# Recognition of a RidA family protein by an antibody Fv

A protein surface made of helices and loops presents hydrocarbon, charged groups and exposed backbone side by side. To recognize such a site on this RidA family protein, an antibody must cover nonpolar atoms while compensating the polar ones for the water they lose. All structures and outcomes here are computed predictions, and none comes from an assay.

Target sequence: MNEIVVPAGIAPPAANYALGVVTTEATRWLHTAGVVATRPDGSVPPSIEEQARTVWNNVGAILEAAAMPIASVVNVTTYVVAGVHLAPVMAARDRFMDGHLAASTLVVVPALARPDWLVEISLVAAR

Starting Fv: VH: QVQLVQSGAEVKKPGASVKVSCKASGYSFTGFFLHWVRQAPGQGLEWMGRIKVILGDAKYAPRLQDRVTMTRDTSTSTVYMELSSLRSEDTAVYYCARLEYDDEDLSDYWGQGTTVTVSS VL: DVVMTQSPLSLPVTLGQPASISCKSSQSLLPGDLLEFLNWFQQRPGQSPRRLIYEASNRQSGVPDRFSGSGSGTDFTLKISRVEAEDVGVYYCMQDLKTPLTFGQGTRLEIK

Computed backbone of the complex, before any changes:
């Protein structure tokens, strides 16, 4: 069972995420790799808007293959290259999550492992 | 080229169910959401819900959530909308639509519409 | 639910004259510094809708430049600088910030 933690006395989340998630008695865990916006043919879309959508679609394929629903996602880590607009990245997450709140970290980095990668996401799901 | 082709018109009695199909072509089917929007005669547009095609998970308008189900079949690139416990006020044209865009294709795409008539 | 209110609901216009349609939302469509979640759609008689404007002010490809969108937060406007016969139809604003997605009531544009 996954429960959102709502602490008193600290600032509420600035976006659509939970400050913490407590997981109890999970029997199935999914840990993804860092997922980037590669299409099935290996190409990567040029824009951050399309990369963000493609990354979440690739995350969706992993969740589907593992039989893990969105409701089981407990932690999301997002890496975004410096100079890229963050709004499309946050919007793609929010549309995919459809109101589900997970613990979330977004950091801005100088570069990812390839120069055409603008966003990389890993997540943990538990149920 | 992107196309959304819907099933044909339906006539139903109150209390029945209707299932409308929307077959997609010309794009990566699982890469986008599909929305359902309906329009009663002489009335405005009402959003019914959307399905995340990659997962099969859907979000419904609260007014309809007890009566509507959206599903997909990735092998046929088809989305379905089923509305149960039909009432006369469910008489409408039902559209499927791809509303999300990207930097290569900013267009929205709509099906041709499916007329559902609920009469006693 | 976010309520979208359009005015006027009926808009008779002389060919070649400007037209202006107002849309007000019950809450801001610009949460923080994120994207403006306001769209304008056109529905010509007997046709499916099509989007004219996304993110409040950006024109879709293939939409004539006589169409423009403006506004922010809760107050938005669609303008047609010179109405042509092909512009007859119903115009809807729509918000896509929160589910359920909601449309305005529609503004019927007619040539008088």
């Amino acid at each position: 069972m996954n429960e959102i933690v709502v602490p008193a006395g600290i600032a509420p989340p600035a976006a659509n995420y939970a400050l913490g998630v407590v997981t109890t008695e999970a029997t199935r865990w999914l840990h993804t790799a860092g997922v980037v916006a590669t299409r099935p043919d290996g190409s990567v879309p040029p824009s951050i808007e399309e990369q963000a959508r493609t990354v979440w679609n690739n995350v969706g394929a992993i969740l589907e293959a593992a039989a893990m629903p969105i409701a089981s996602v407990v932690n999301v880590t997002t890496y975004v290259v410096a100079g890229v607009h963050l709004a499309p990245v946050m919007a793609a997450r929010d549309r995919f999550m459809d109101g589900h709140l997970a613990a979330s970290t977004l950091v801005v980095v100088p570069a990812l492992a390839r120069p055409d990668w603008l966003v990389e996401i890993s997540l943990v799901a538990a149920r | 080229q992107v196309q959304l082709v819907q099933s044909g018109a339906e006539v139903k009695k109150p209390g029945a169910s209707v299932k409308v199909s929307c077959k997609a072509s010309g794009y990566s089917f699982t890469g986008f959401f599909l929305h359902w929007v309906r329009q009663a005669p002489g009335q405005g547009l009402e959003w019914m819900g959307r399905i995340k095609v990659i997962l099969g998970d859907a979000k419904y308008a609260p007014r309809l959530q007890d009566r509507v189900t959206m599903t997909r079949d990735t092998s046929t690139s088809t989305v379905y909308m089923e509305l149960s416990s039909l009432r006369s006020e469910d008489t409408a044209v039902y559209y499927c639509a791809r509303l999300e865009y990207d930097d290569e294709d900013l267009s929205d795409y709509w099906g041709q519409g499916t007329t559902v008539t609920v009469s006693s | 639910d976010v309520v979208m209110t359009q005015s006027p609901l009926s808009l008779p216009v002389t060919l070649g004259q400007p037209a202006s349609i107002s849309c007000k939302s019950s809450q801001s469509l610009l949460p923080g510094d994120l994207l403006e979640f306001l769209n304008w759609f056109q529905q010509r008689p007997g046709q499916s809708p099509r989007r004219l404007i996304y993110e409040a002010s950006n024109r879709q490809s293939g939409v004539p430049d006589r169409f423009s969108g403006s506004g922010s937060g809760t107050d938005f406007t669609l303008k047609i600088s010179r109405v042509e016969a092909e512009d007859v139809g119903v115009y809807y604003c729509m918000q896509d910030l929160k589910t359920p997605l909601t449309f305005g009531q529609g503004t019927r544009l007619e040539i008088k």

Binder residues carry the label VH or VL and are numbered sequentially along each chain, not by an antibody scheme. Each step mutates the current lead, initially the starting Fv, which has no reliably predicted placement on the target.

## Step 1: VH F32E/K52M

Assuming the binder acquires VH F32E/K52M, the complex is predicted to be less stable. CDR-H1 trades an aromatic ring for an acid, and CDR-H2 loses a positive charge. Neither design docks convincingly, so contacts cannot explain the decline, and the starting Fv remains the current lead.

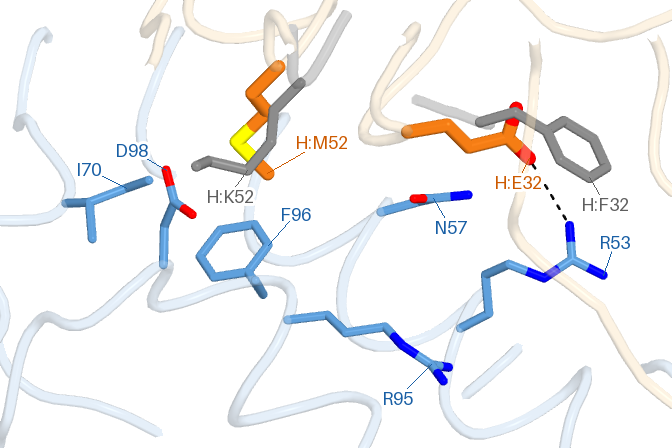
VH F32E/K52M with target R53, N57, I70, R95, F96 and D98, showing old side chains in gray, new ones in orange and target residues in blue. Here and below, any dashes link polar atoms that lie close in one sampled model; the text follows the consensus of the predictions, so the two can differ.

## Step 2: VH D102R

In the VH D102R variant, predicted recognition of the target is poorer than in the current lead. The mutation reverses a charge in CDR-H3, but its partners are uncertain both before and after. The aspartate stays.

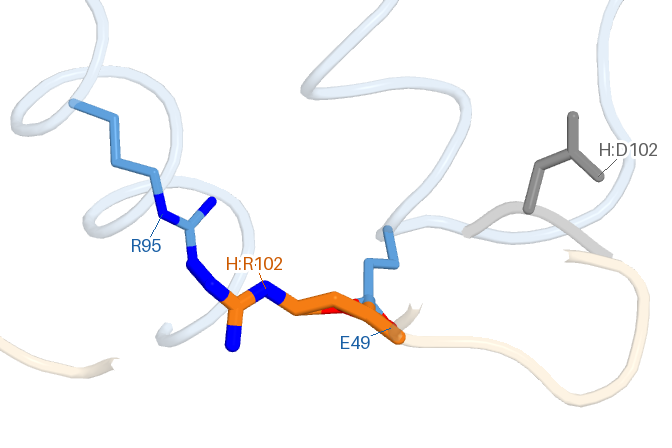
VH D102R with target E49 and R95, the old binder superimposed on the new pose.

## Step 3: VH R50N/L55R

One would expect the VH R50N/L55R variant to bind more weakly than the current lead. The pair relocates a positive charge within CDR-H2 and removes a hydrophobic side chain. No dependable geometry shows which matters, and both mutations are dropped.

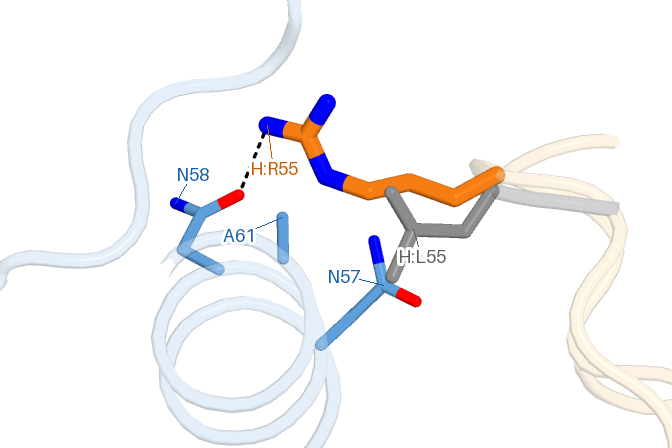
VH L55R with target N57, N58 and A61, the old binder superimposed on the new pose.

## Step 4: VL P31Y

VL P31Y probably leaves the binder holding the target far more tightly, according to the prediction. A well-defined complex now emerges. The CDR-L1 tyrosine lies against target A87, M90 and A91, and hydrogen-bonds to D94 and the backbone of M90 and A91.

Tyrosine plausibly suits this helix because small alanines let a flat ring approach closely, while its hydroxyl finds polar partners. Removing proline may also free the loop. The variant becomes the current lead.

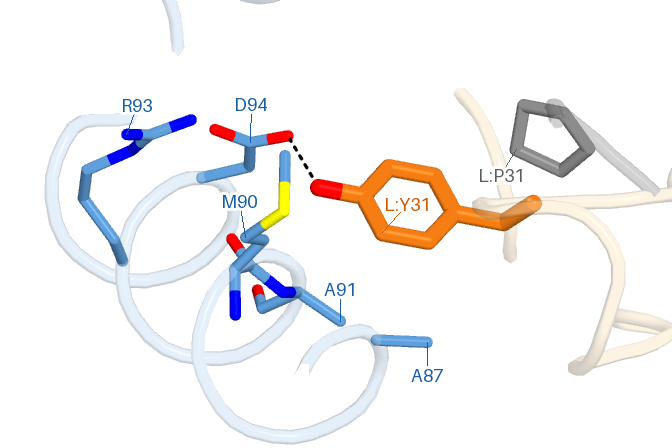
VL P31Y with target A87, M90, A91, R93 and D94, the old binder superimposed on the new pose.

## Step 5: VH D57I

Owing to VH D57I, the modelled complex weakens. The CDR-H2 aspartate grazes target I70, whereas isoleucine finds no lasting partner. Elsewhere, VH D103 gains packing against target S47, and VL F37 loses it against target A91. A nonpolar neighbor apparently does not suffice to make this a nonpolar position, and the mutation is dropped.

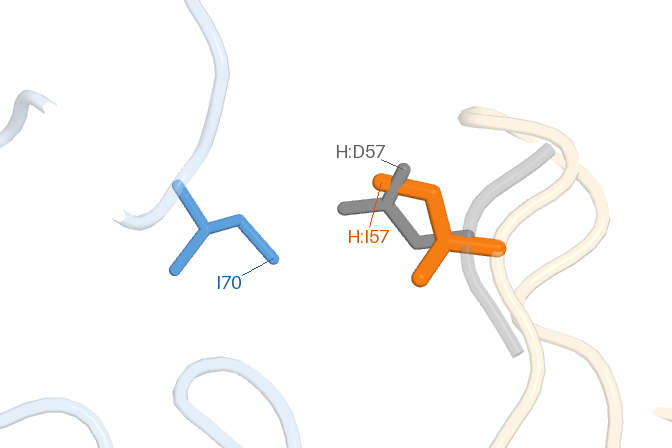
VH D57I with target I70.

## Step 6: VH I54H/VL D96W

Assuming the binder acquires VH I54H/VL D96W, the complex is expected to be far less stable. In the current lead, VH I54 rests on target N57, G60 and A61, while VL D96 in CDR-L3 holds target R95 by a salt bridge and a backbone hydrogen bond. The variant has no settled placement. Either disturbed packing or the lost charge pair could be responsible, and neither mutation is kept.

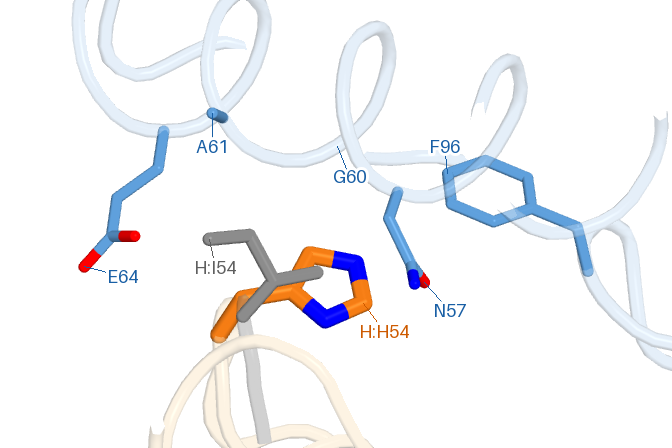
VH I54H with target N57, G60, A61, E64 and F96.

## Step 7: VH F32Y/I54V

In the VH F32Y/I54V variant, computed recognition improves over the current lead. Valine preserves the packing on target N57, G60 and A61. The tyrosine only brushes target R53 and N57, where phenylalanine packs against R53. Meanwhile, VH D102 gains a salt bridge to target R53, which may outweigh a new approach between the acids VH D57 and target D98. Neither mutation can be credited alone, and both carry forward.

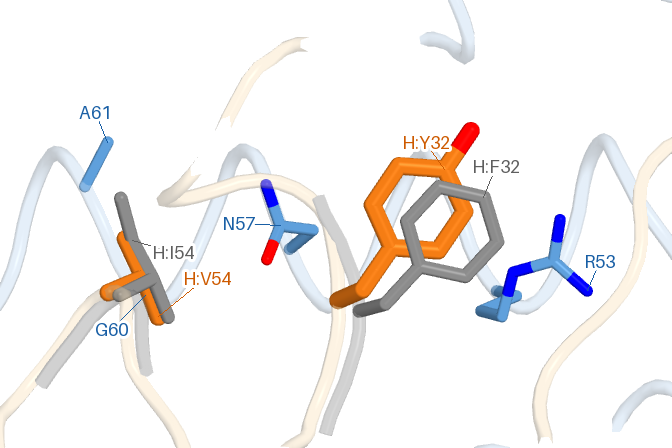
VH F32Y/I54V with target R53, N57, G60 and A61.

## Step 8: VH V54A/VL L34N

One would expect VH V54A/VL L34N to bind far more weakly than the current lead. Alanine merely skims the helix that valine covers. In CDR-L1, leucine's packing on target H85 and A87 dwindles to a glancing contact with H85. VH L55 also loses target F96, and several polar contacts rearrange. Thinner nonpolar packing is a likely cause, and the pair is rejected.

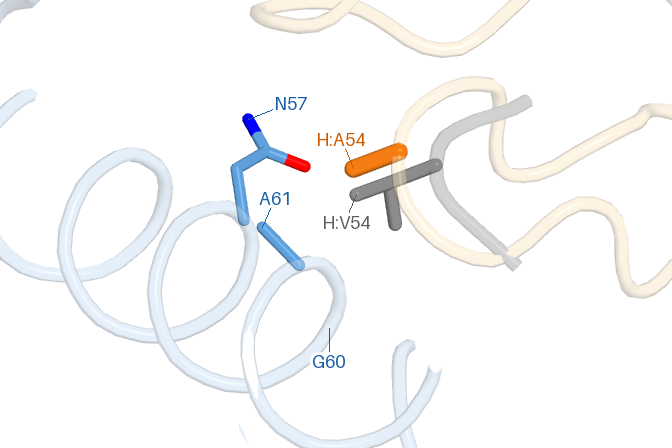
VH V54A with target N57, G60 and A61.

## Step 9: VH L55K/Y101W

VH L55K/Y101W probably leaves the binder much less tightly bound, as modelled. In the current lead, VH L55 nestles among target G60, L63, E64, I70 and F96, and VH Y101 makes a backbone hydrogen bond to target R53. The variant cannot be placed reliably. Burying lysine in a largely hydrophobic patch should be costly, although the bulkier CDR-H3 ring may contribute. Neither mutation is retained.

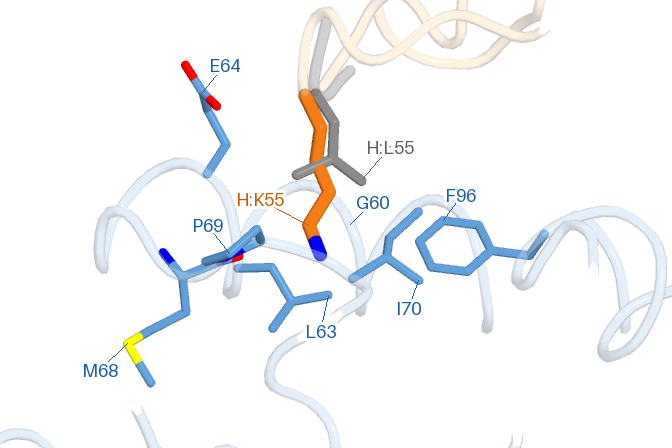
VH L55K with target G60, L63, E64, M68, P69, I70 and F96, the variant superimposed on the earlier design's pose.

## Step 10: VH D57E/VL L101Y

Owing to VH D57E/VL L101Y, the predicted complex strengthens. The aspartate lies against target I70 but close to the like charge of target D98. Glutamate, longer by a methylene, escapes that pairing, packs against target P69 and I70, and hydrogen-bonds to the I70 backbone. In CDR-L3, tyrosine lightly meets target R95, where leucine has no persistent contact. VH L55 loses its packing on target G60.

The acid's longer reach is an attractive explanation, but it is not tested alone. Both mutations enter the current lead.

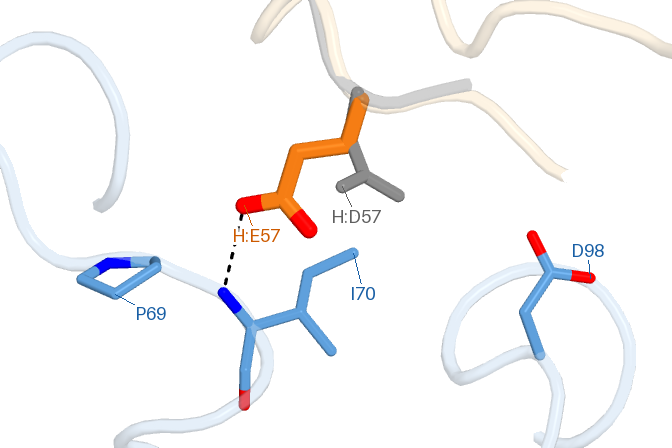
VH D57E with target P69, I70 and D98.

## Step 11: VL L34H

Assuming the binder acquires VL L34H, the complex is predicted to be about as stable as before. Histidine keeps the packing on target H85 and gives up that on A87, suggesting that the latter is dispensable at this position. The leucine stays.

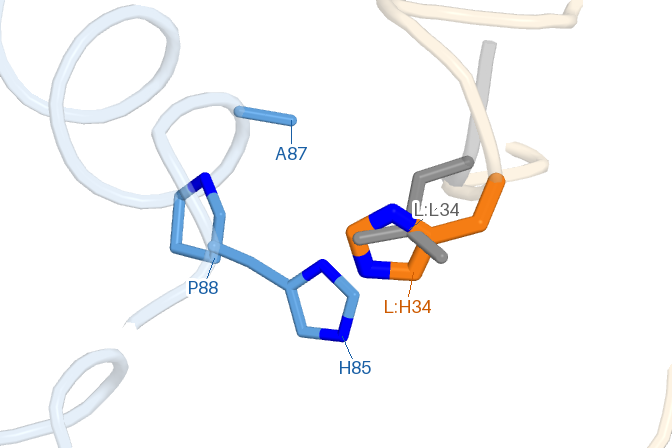
VL L34H with target H85, A87 and P88.

## Step 12: VH E57I

In the VH E57I variant, modelled recognition is poorer than in the current lead. The contacts with target P69 and I70 vanish, and VH K52 loses its hydrogen bond to the target F96 backbone. VH L55 regains target G60, and VH E104 pairs with target R39 while nearing the like-charged E50.

Isoleucine thus trails both acids here, perhaps because the position needs a side chain capable of hydrogen bonding. Glutamate is retained.

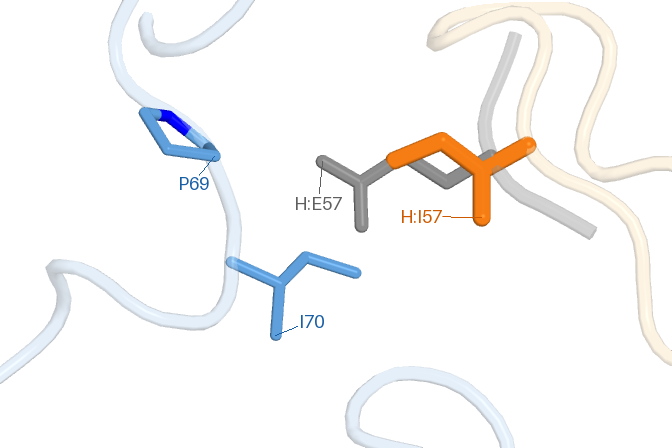
VH E57I with target P69 and I70.

## Step 13: VH E100G/VL L35F

One would expect VH E100G/VL L35F to bind much more weakly than the current lead. Phenylalanine extends leucine's contact with target A87 to P88, while glycine forfeits glutamate's packing on target R53. VH D103 loses packing on target P46 and its bond to the S47 backbone, and VL F37 leaves target R95. Gains elsewhere, including VH Y101 against target R53, evidently fall short.

Glycine may loosen CDR-H3, or the larger ring may shift the Fv. The pair is dropped.

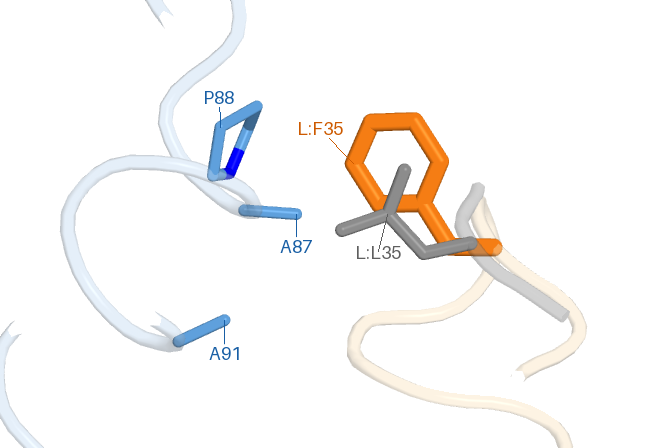
VL L35F with target A87, P88 and A91.

## Step 14: VH R50H/VL G32L

VH R50H/VL G32L probably leaves predicted binding about as tight as before. Arginine's salt bridge to target D98 and hydrogen bond to the R95 backbone give way to histidine's packing and hydrogen bonding with D98. Leucine covers target A87 and M90, where glycine scarcely reaches A87. VH F33 and VH K59 add contacts with target R95 and D98, respectively. Gains and losses may cancel, and the current lead is unchanged.

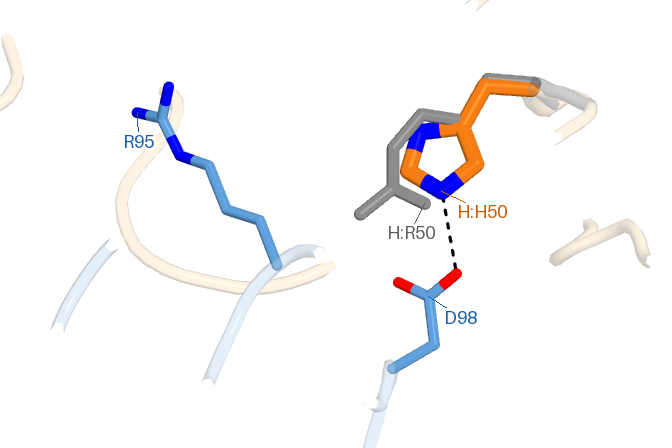
VH R50H with target R95 and D98.

## Step 15: VH T30V

With VH T30V, the computed complex stays about as strong as before. This CDR-H1 position keeps its backbone hydrogen bond to target N57, which presumably has no need of the threonine hydroxyl. The mutation is not adopted.

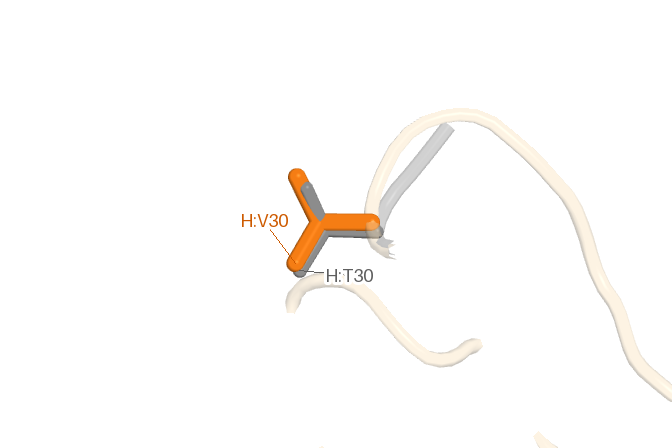
VH T30V, with no target residue near enough to draw.

## The resulting design

The best design overall is that of step 10, carrying VH F32Y/I54V/D57E and VL P31Y/L101Y. It is predicted to bind far better than the starting Fv, through a confidently modelled interface.

Final Fv: VH: QVQLVQSGAEVKKPGASVKVSCKASGYSFTGYFLHWVRQAPGQGLEWMGRIKVVLGEAKYAPRLQDRVTMTRDTSTSTVYMELSSLRSEDTAVYYCARLEYDDEDLSDYWGQGTTVTVSS VL: DVVMTQSPLSLPVTLGQPASISCKSSQSLLYGDLLEFLNWFQQRPGQSPRRLIYEASNRQSGVPDRFSGSGSGTDFTLKISRVEAEDVGVYYCMQDLKTPYTFGQGTRLEIK

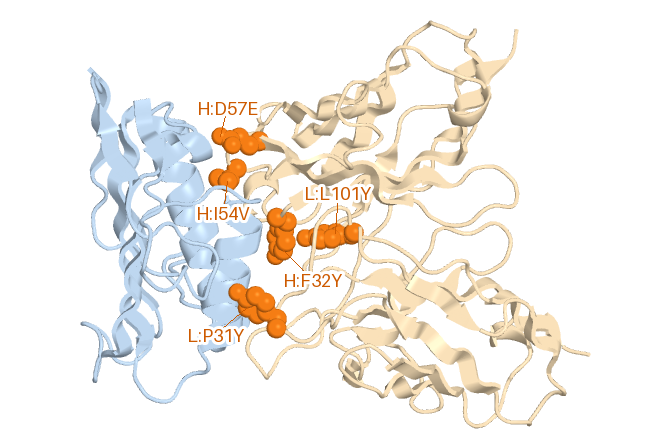
The whole final complex, with the target in pale blue, the binder in pale orange and side chains that differ from the start as orange spheres.

## What the target asks of a binder

The predictions most clearly favor tyrosine at VL 31, combining packing and hydrogen bonding on the target helix from A87 to D94. They also favor aliphatic side chains in CDR-H2, with VH V54 over target G60 and A61, and VH L55 against target L63, I70 and F96.

Around these contacts, the favored design pairs opposite charges: VH R50 and K52 with target D98, VH R72 with target E64, VH D102 with target R53, and VL D96 with target R95. VH 57 prefers an acid to isoleucine, with glutamate reaching the target I70 backbone. VH 30 tolerates valine, and VL 34 histidine.

Although the evidence comes from paired mutations, the predictions argue against alanine or histidine at VH 54, a positive charge at VH 55, glycine at VH 100, and bulky aromatic rings at VL 35 or VL 96.